Mutating a minibinder against a PRC-barrel protein

The target was a PRC-barrel domain-containing protein from Thermoplasmata.

Target sequence: MICKFVLDSSGKKIGESVSVTEDVLIIKSGSLFLGVPLKHVVSGDKTLVVKGLFDFTKAYELGEKWRKESYREMYQHDQSAKKSK

Starting minibinder: MKLYLIRQAKRRLRSLLKGNITFKKVVKVIAFVEKVMAAIGAIDFNWTELTEAYNDAEDDLEKTKSEKKRKKILKKLVRKVLKLVEKEEAKQ

Structure prediction before any mutation:
Amino acid sequence: MICKFVLDSSGKKIGESVSVTEDVLIIKSGSLFLGVPLKHVVSGDKTLVVKGLFDFTKAYELGEKWRKESYREMYQHDQSAKKSK
Amino acid sequence: MKLYLIRQAKRRLRSLLKGNITFKKVVKVIAFVEKVMAAIGAIDFNWTELTEAYNDAEDDLEKTKSEKKRKKILKKLVRKVLKLVEKEEAKQ
């Protein structure tokens, strides 16, 4: 679900899909990273569509949470990859 | 830290060009590139151009059965992604 154009229910482009977590789609929209619950996302042929009303405040919070956790994860994973194996 | 992560992204992209390239490996590296750009706050990174390049490669792969030609398509995609990363690096 990465590298797809993401549209709202009216067909207006929101942005591009960046990542998916367990239950959240991450979208780069303008200068922001927004998180949308997967239950609100419908897969089209080459696009993704977000249904319903868009709670921007919640979406911003989910996106920022993901961005911060991704930074920590990359740092921790890089160091952990040097342990056993 | 920003330059370290960008260099890691470049290293992974270049490694794809030297090894046995597959679509699965390319997708994993692109996902890492996108996480790096998000983590460092690269607001001006061209996600639109990346998305277009990815979809073009996917379409070309649907038309092509030859492993030799499929590897060429994948390497072309990787080189496009590498250019986008280098463009972002130059802004740092």

Every structure and outcome here was a computational prediction, not a measurement.

We began with tryptophan in place of the binder's Ala38, lysine in place of Thr48 and tyrosine in place of Asp59. On the target, Ala38 lay against Phe33 and Trp66, Thr48 touched Phe5 and hydrogen-bonded to Glu16, and Asp59 formed a salt bridge with Lys46. This mutant was predicted to bind far more weakly. No reliable pose emerged, perhaps because tryptophan crowded the aromatic rings while two polar links were removed.

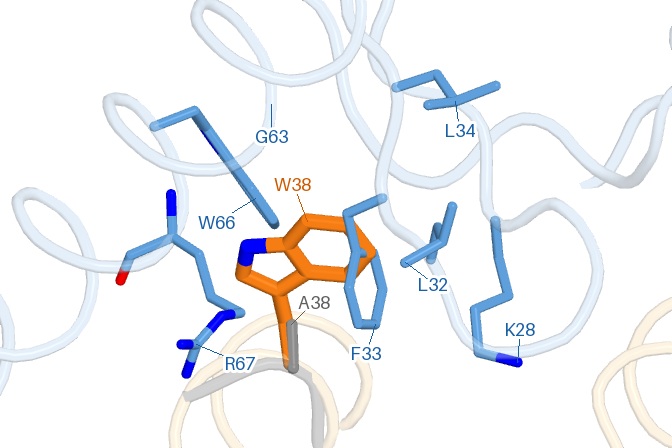
Tryptophan in place of Ala38, overlaid on the parent's pose near target Phe33 and Trp66, with the old side chain gray, the new orange and target residues blue. Throughout, dashed lines are the polar contacts of just the one model drawn; the text goes by what most predictions agree on, which may be fewer bonds.

Next came methionine in place of Tyr4, which rested on the target's Asp78 and hydrogen-bonded to it. Predicted binding hardly moved, and the parent sequence stayed. Methionine kept the packing, and the binder's Gln8 gained a hydrogen bond to Asp78, possibly compensating.

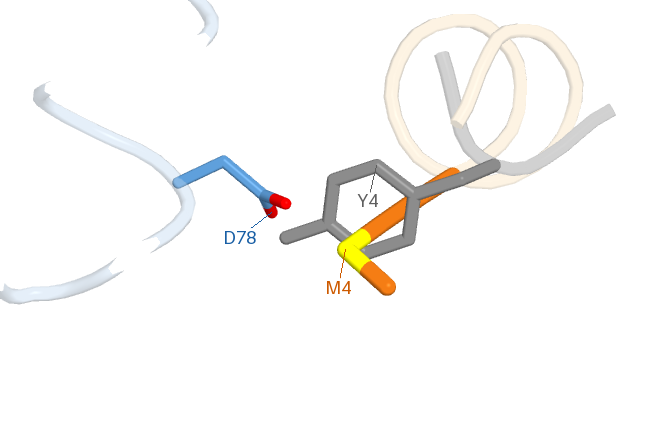
Methionine in place of Tyr4, beside target Asp78.

In the second helix we tried alanine in place of Glu34, tyrosine in place of Val36 and aspartate in place of Ala39, which touched the target's Val18, Met74 and Tyr71, respectively. The modelled interaction got much weaker. Alanine scarcely reached Val18, and the binder's Met1 lost target Tyr75. The other two kept their partners, but pressing aspartate's charge against an aromatic ring may have been costly.

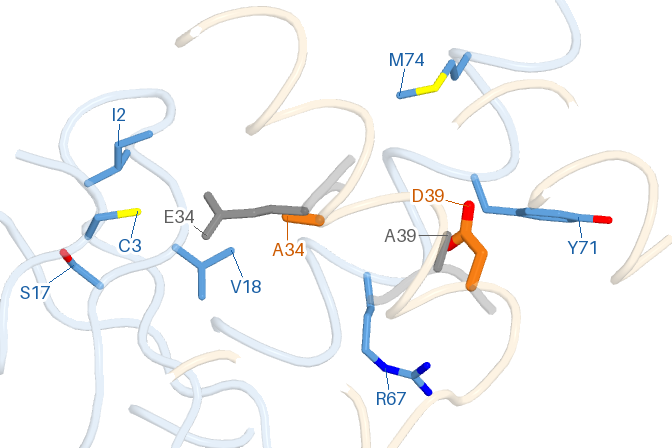
Aspartate in place of Ala39 and alanine in place of Glu34, with target Val18, Tyr71 and Met74.

Then came glutamate in place of Leu5, leucine in place of Phe32, valine in place of Glu52 and phenylalanine in place of Tyr54. On the target, Leu5 touched Tyr71 and Met74, Phe32 met Met74, Glu52 met Phe5, and Tyr54 met Cys3. Predicted binding was about the same, so we kept the parent sequence. Glu5 sat near the like charge of target Asp78, and positions 32 and 52 largely let go. Phe54 held on, and Ala39 gained target Ser70 and Met74, perhaps offsetting the losses.

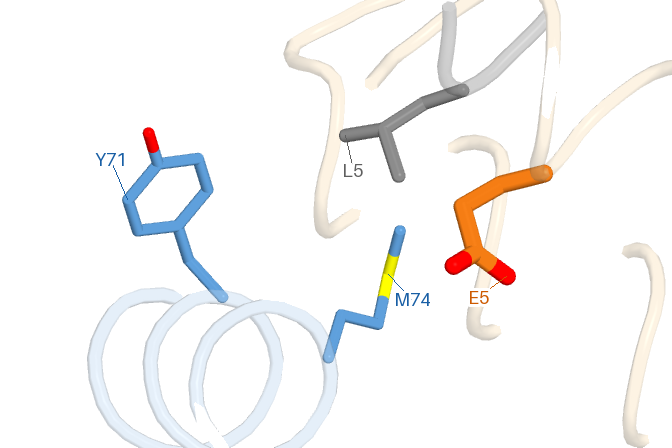
Glutamate in place of Leu5, near target Tyr71 and Met74.

Another mutant had isoleucine in place of Leu5, arginine in place of Ala31, valine in place of Glu34 and phenylalanine in place of Thr51. Leu5 and Glu34 had the partners we just saw, Ala31 grazed target Ile2, and Thr51 nestled among target Cys3, Lys4, Phe5 and Glu16. These mutations were predicted to diminish binding. Ile5 lost Tyr71, Phe51 traded Lys4 and Phe5 for Val18, and the binder's Thr48 lost its hydrogen bond. The ring may have been too bulky for threonine's niche.

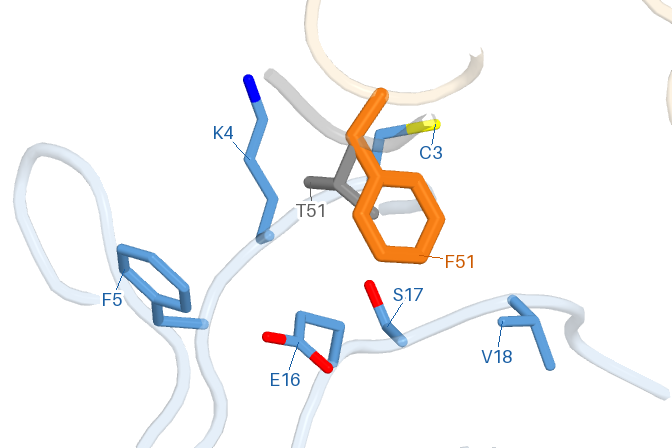
Phenylalanine in place of Thr51, among target Cys3, Phe5, Glu16 and Val18.

We then put methionine in place of Ile30, tyrosine in place of Ala31, lysine in place of Thr48 and glutamine in place of Thr51. The first pair bordered target Ile2, and both threonines touched target Phe5 and Glu16. This was predicted to destabilize the complex severely. Without a trustworthy pose, I could only suspect that longer side chains fitted poorly against the target's strands.

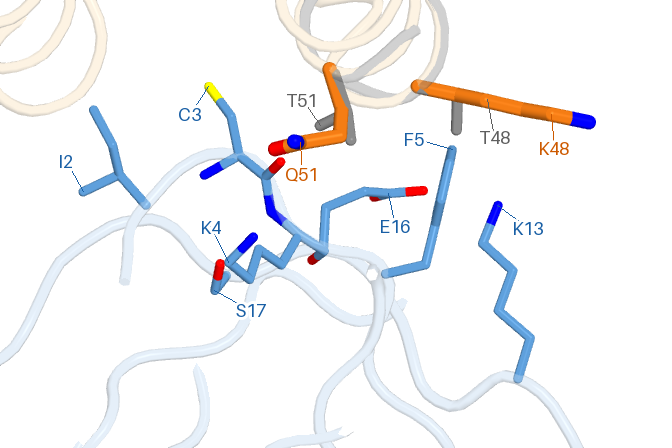
Glutamine in place of Thr51 and lysine in place of Thr48, overlaid on the parent's pose near target Phe5 and Glu16.

The following mutant carried isoleucine in place of Leu5, methionine in place of Ile30, aspartate in place of Glu34 and tyrosine in place of Leu50. Their target partners had been Tyr71 and Met74, Ile2, Val18, and Cys3, respectively. It was predicted to bind much more weakly. Ile5 again lost Tyr71 and Met30 left Ile2, while the others kept their partners. Thinner hydrophobic packing may have contributed.

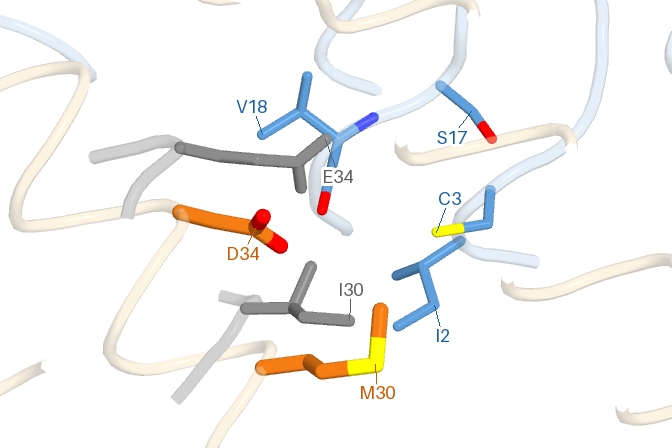
Aspartate in place of Glu34 and methionine in place of Ile30, near target Ile2, Cys3 and Val18.

We also tried tyrosine in place of Ile30, lysine in place of Glu34, leucine in place of Ile43 and lysine in place of Leu50. Ile43, in a loop, touched target Ser31 and made a backbone hydrogen bond to target Lys28; the others covered target Ile2, Val18 and Cys3. Predicted binding fell sharply. The mutant found no dependable pose, possibly because two lysines now faced a largely nonpolar patch.

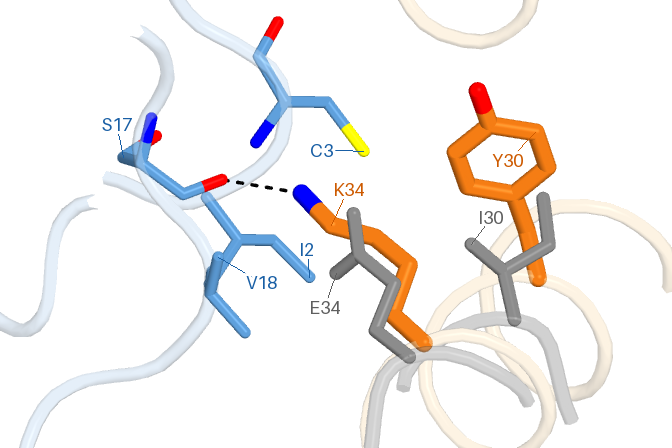
Lysine in place of Glu34 and tyrosine in place of Ile30, near target Ile2 and Val18.

Next were glutamine in place of Lys35, tryptophan in place of Val36 and glutamine in place of Thr51. Lys35 lay along target Trp66 and Met74 and paired with Glu73, Val36 touched Met74, and Thr51 occupied its niche beside Phe5. The modelled interaction became far weaker. Its geometry was uncertain, so crowding and a lost salt bridge remained guesses.

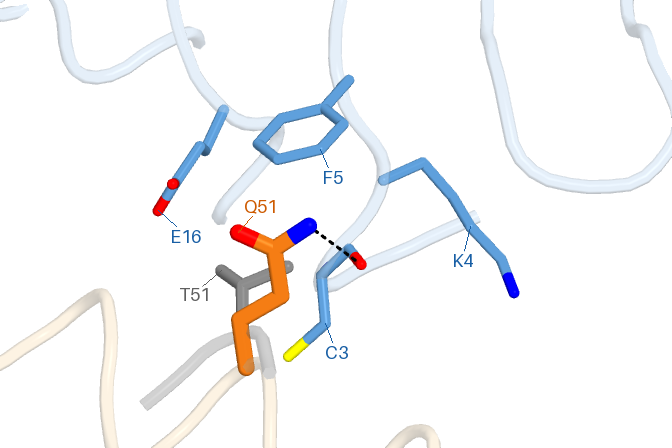
Glutamine in place of Thr51, beside target Cys3, Lys4, Phe5 and Glu16.

What about glycine in place of Ala39, which rested on target Tyr71? Predicted binding was essentially unchanged, and the parent sequence stood. Glycine only brushed target Arg67, Tyr71 and Met74, and the binder's Phe32 lost Met74. Alanine's methyl group apparently contributed little.

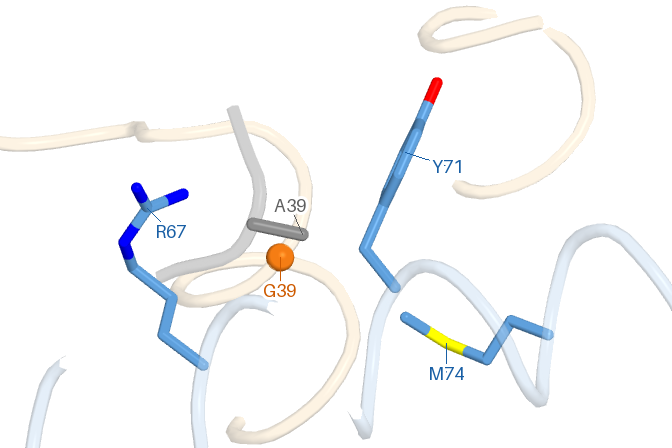
Glycine in place of Ala39, near target Arg67, Tyr71 and Met74.

We then combined methionine in place of Tyr4, phenylalanine in place of Trp47 and phenylalanine in place of Tyr54. The tyrosines touched target Asp78 and Cys3, while Trp47 spanned target Glu16, Val18, Lys28 and Phe33. The combination was predicted to boost binding and became the parent sequence. Phe47 kept all those partners except Glu16, Met4 added target Lys82, and Phe54 stayed on Cys3. The smaller ring at 47 may have fitted better, though it was never tested alone.

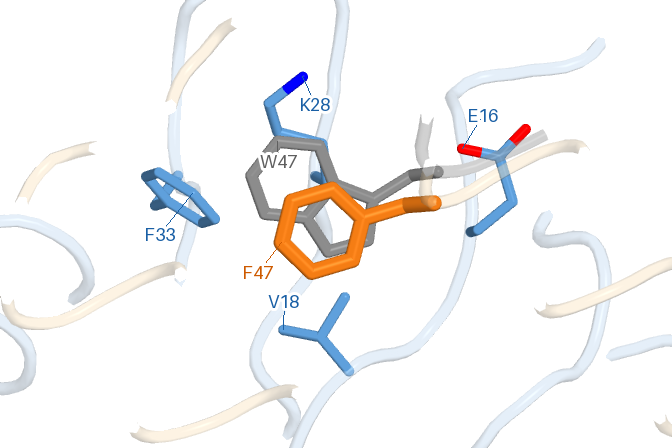
Phenylalanine in place of Trp47, among target Glu16, Val18, Lys28 and Phe33.

On that background came lysine in place of Ala38, methionine in place of Phe54 and tyrosine in place of Asn55. Ala38 faced target Phe33 and Trp66, Phe54 covered Cys3, and Asn55 skimmed Cys3, Phe5 and Lys46. This was predicted to diminish binding greatly. No credible pose resulted; like tryptophan earlier, lysine may have needed more room than position 38 offered.

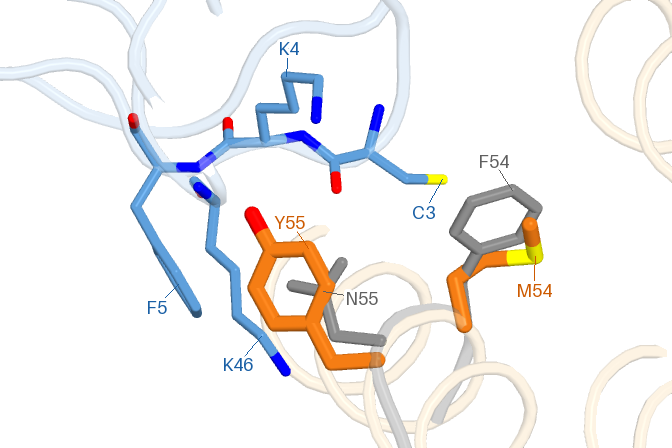
Tyrosine in place of Asn55 and methionine in place of Phe54, overlaid on the parent's pose near target Cys3, Phe5 and Lys46.

Then we put lysine in place of Arg70, a fourth-helix residue with no lasting target contact. The modelled interaction held level, and the mutation was not kept. Lysine also stayed clear of the target and preserved the charge, which probably explained the indifference.

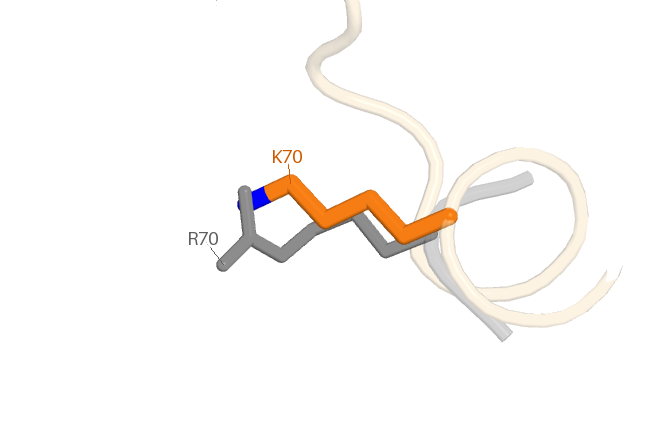
Lysine in place of Arg70, with no target residue close enough to show.

Another mutant brought serine in place of Met1, arginine in place of the binder's Lys28, lysine in place of Asp56 and arginine in place of Lys71. Only Met1 had steady target contacts, with Tyr71, Tyr75 and Asp78. This mutant was predicted to bind more tightly, and we carried all four mutations forward. Serine just grazed the tyrosines, while the binder's Leu5 and Ile40 settled onto target Tyr71. That repacking might have helped, but the contacts singled out no mutation.

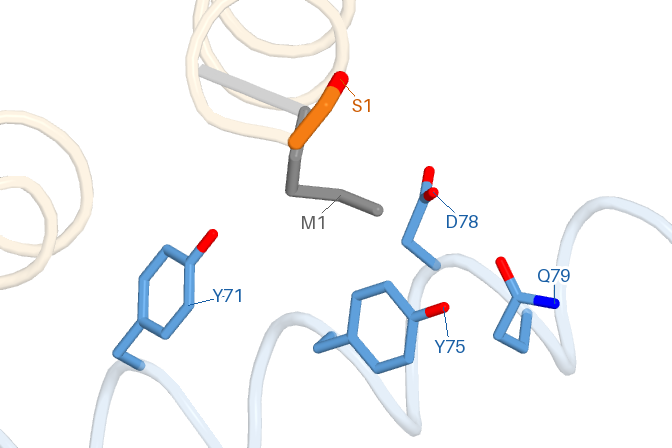
Serine in place of Met1, near target Tyr71, Tyr75 and Asp78.

We followed with leucine in place of Ala31, tryptophan in place of Ala39 and arginine in place of Glu62. Ala31 skimmed target Ile2, and Glu62 had no regular partner. Ala39 now touched target Ser70 and Tyr71, with a backbone hydrogen bond to Arg67. These changes were predicted to destabilize the complex greatly. No convincing pose formed, plausibly because tryptophan overfilled a site where alanine and glycine had fitted.

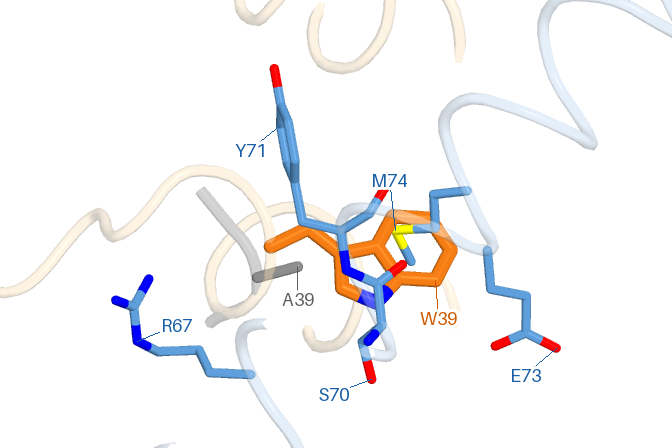
Tryptophan in place of Ala39, overlaid on the parent's pose near target Arg67, Ser70, Tyr71 and Met74.

Next was asparagine in place of Lys35, which lay along target Trp66 and Met74. The modelled interaction got weaker. Asparagine hydrogen-bonded to target Ser19 but gave up both packing partners, suggesting that lysine's reach to the target helix was worth more.

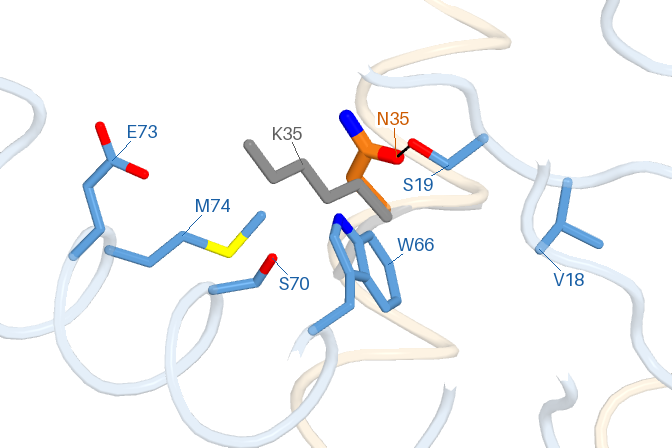
Asparagine in place of Lys35, with target Ser19, Trp66 and Met74.

Then came arginine in place of Ser1, aspartate in place of Glu34, phenylalanine in place of Met37 and valine in place of Ile40. On the target, Ser1 brushed Tyr71 and Tyr75, Glu34 touched Val18, Met37 grazed Phe33, and Ile40 rested on Tyr71. Much weaker binding was predicted. Of the four, only Asp34 kept a steady contact. Leu5 also lost Tyr71 and Ala39 its hydrogen bond, so the hold on the target helix seemed to loosen.

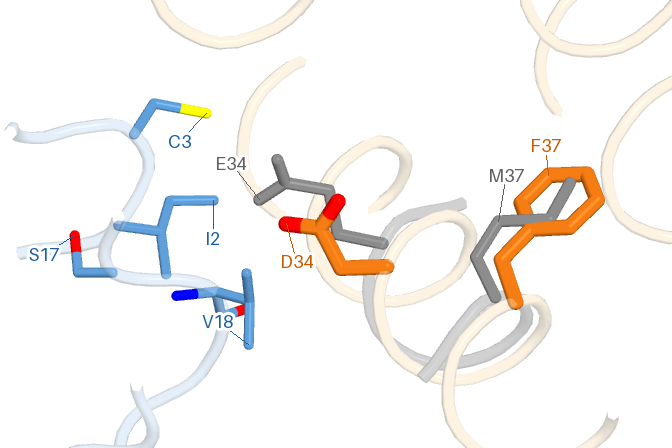
Aspartate in place of Glu34 and phenylalanine in place of Met37, near target Ile2, Cys3 and Val18.

We also placed tyrosine in place of Glu34, whose target partner was Val18. This was predicted to stabilize the complex, and it was kept. Tyrosine covered Ile2 and Cys3 as well as Val18. Its broad ring probably suited this nonpolar patch better than a carboxylate, outweighing some contacts lost along the target helix.

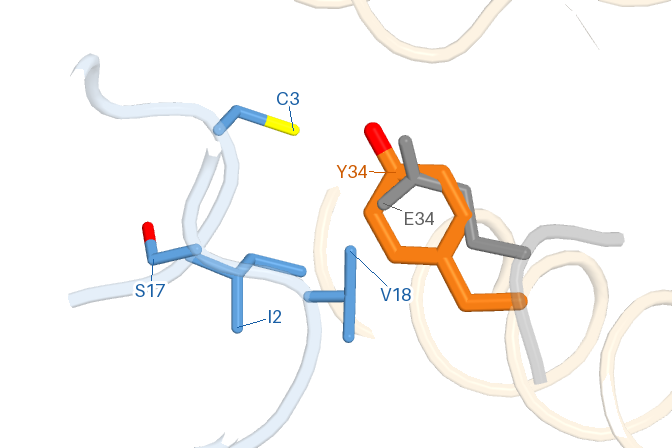
Tyrosine in place of Glu34, with target Ile2, Cys3 and Val18.

That mutant was the best overall, predicted to bind far more tightly than the starting design.

Final sequence: SKLMLIRQAKRRLRSLLKGNITFKKVVRVIAFVYKVMAAIGAIDFNFTELTEAFNKAEDDLEKTKSEKKRRKILKKLVRKVLKLVEKEEAKQ

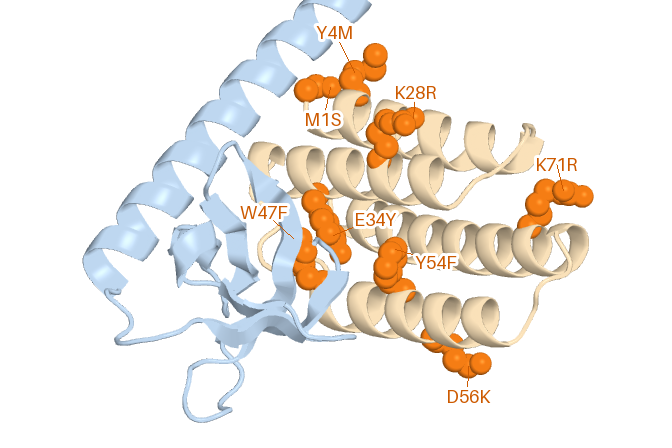
The final complex, with the target pale blue, the binder pale orange and side chains that differ from the start as orange spheres.

So what did this target want? The predictions favored nonpolar cover for its strands: tyrosine at binder position 34 over Ile2, Cys3 and Val18, phenylalanine at 47 against Val18, Lys28 and Phe33, and phenylalanine or tyrosine at 54 on Cys3. Only the gain at 34 was isolated. They also favored keeping the binder's compact Thr48 and Thr51 by target Phe5 and Glu16, and its Ile43 backbone bonded to target Lys28.

Toward the target helix, they favored small residues at binder positions 38 and 39, and a long lysine at 35, which ended up paired with target Glu73. The binder's Asp59 and Glu62 likewise paired with target Lys46. The main things to avoid were bulk or charge at 38 and 39, larger side chains at 48 and 51, and shortening Lys35, although only that last warning rested on a single mutation.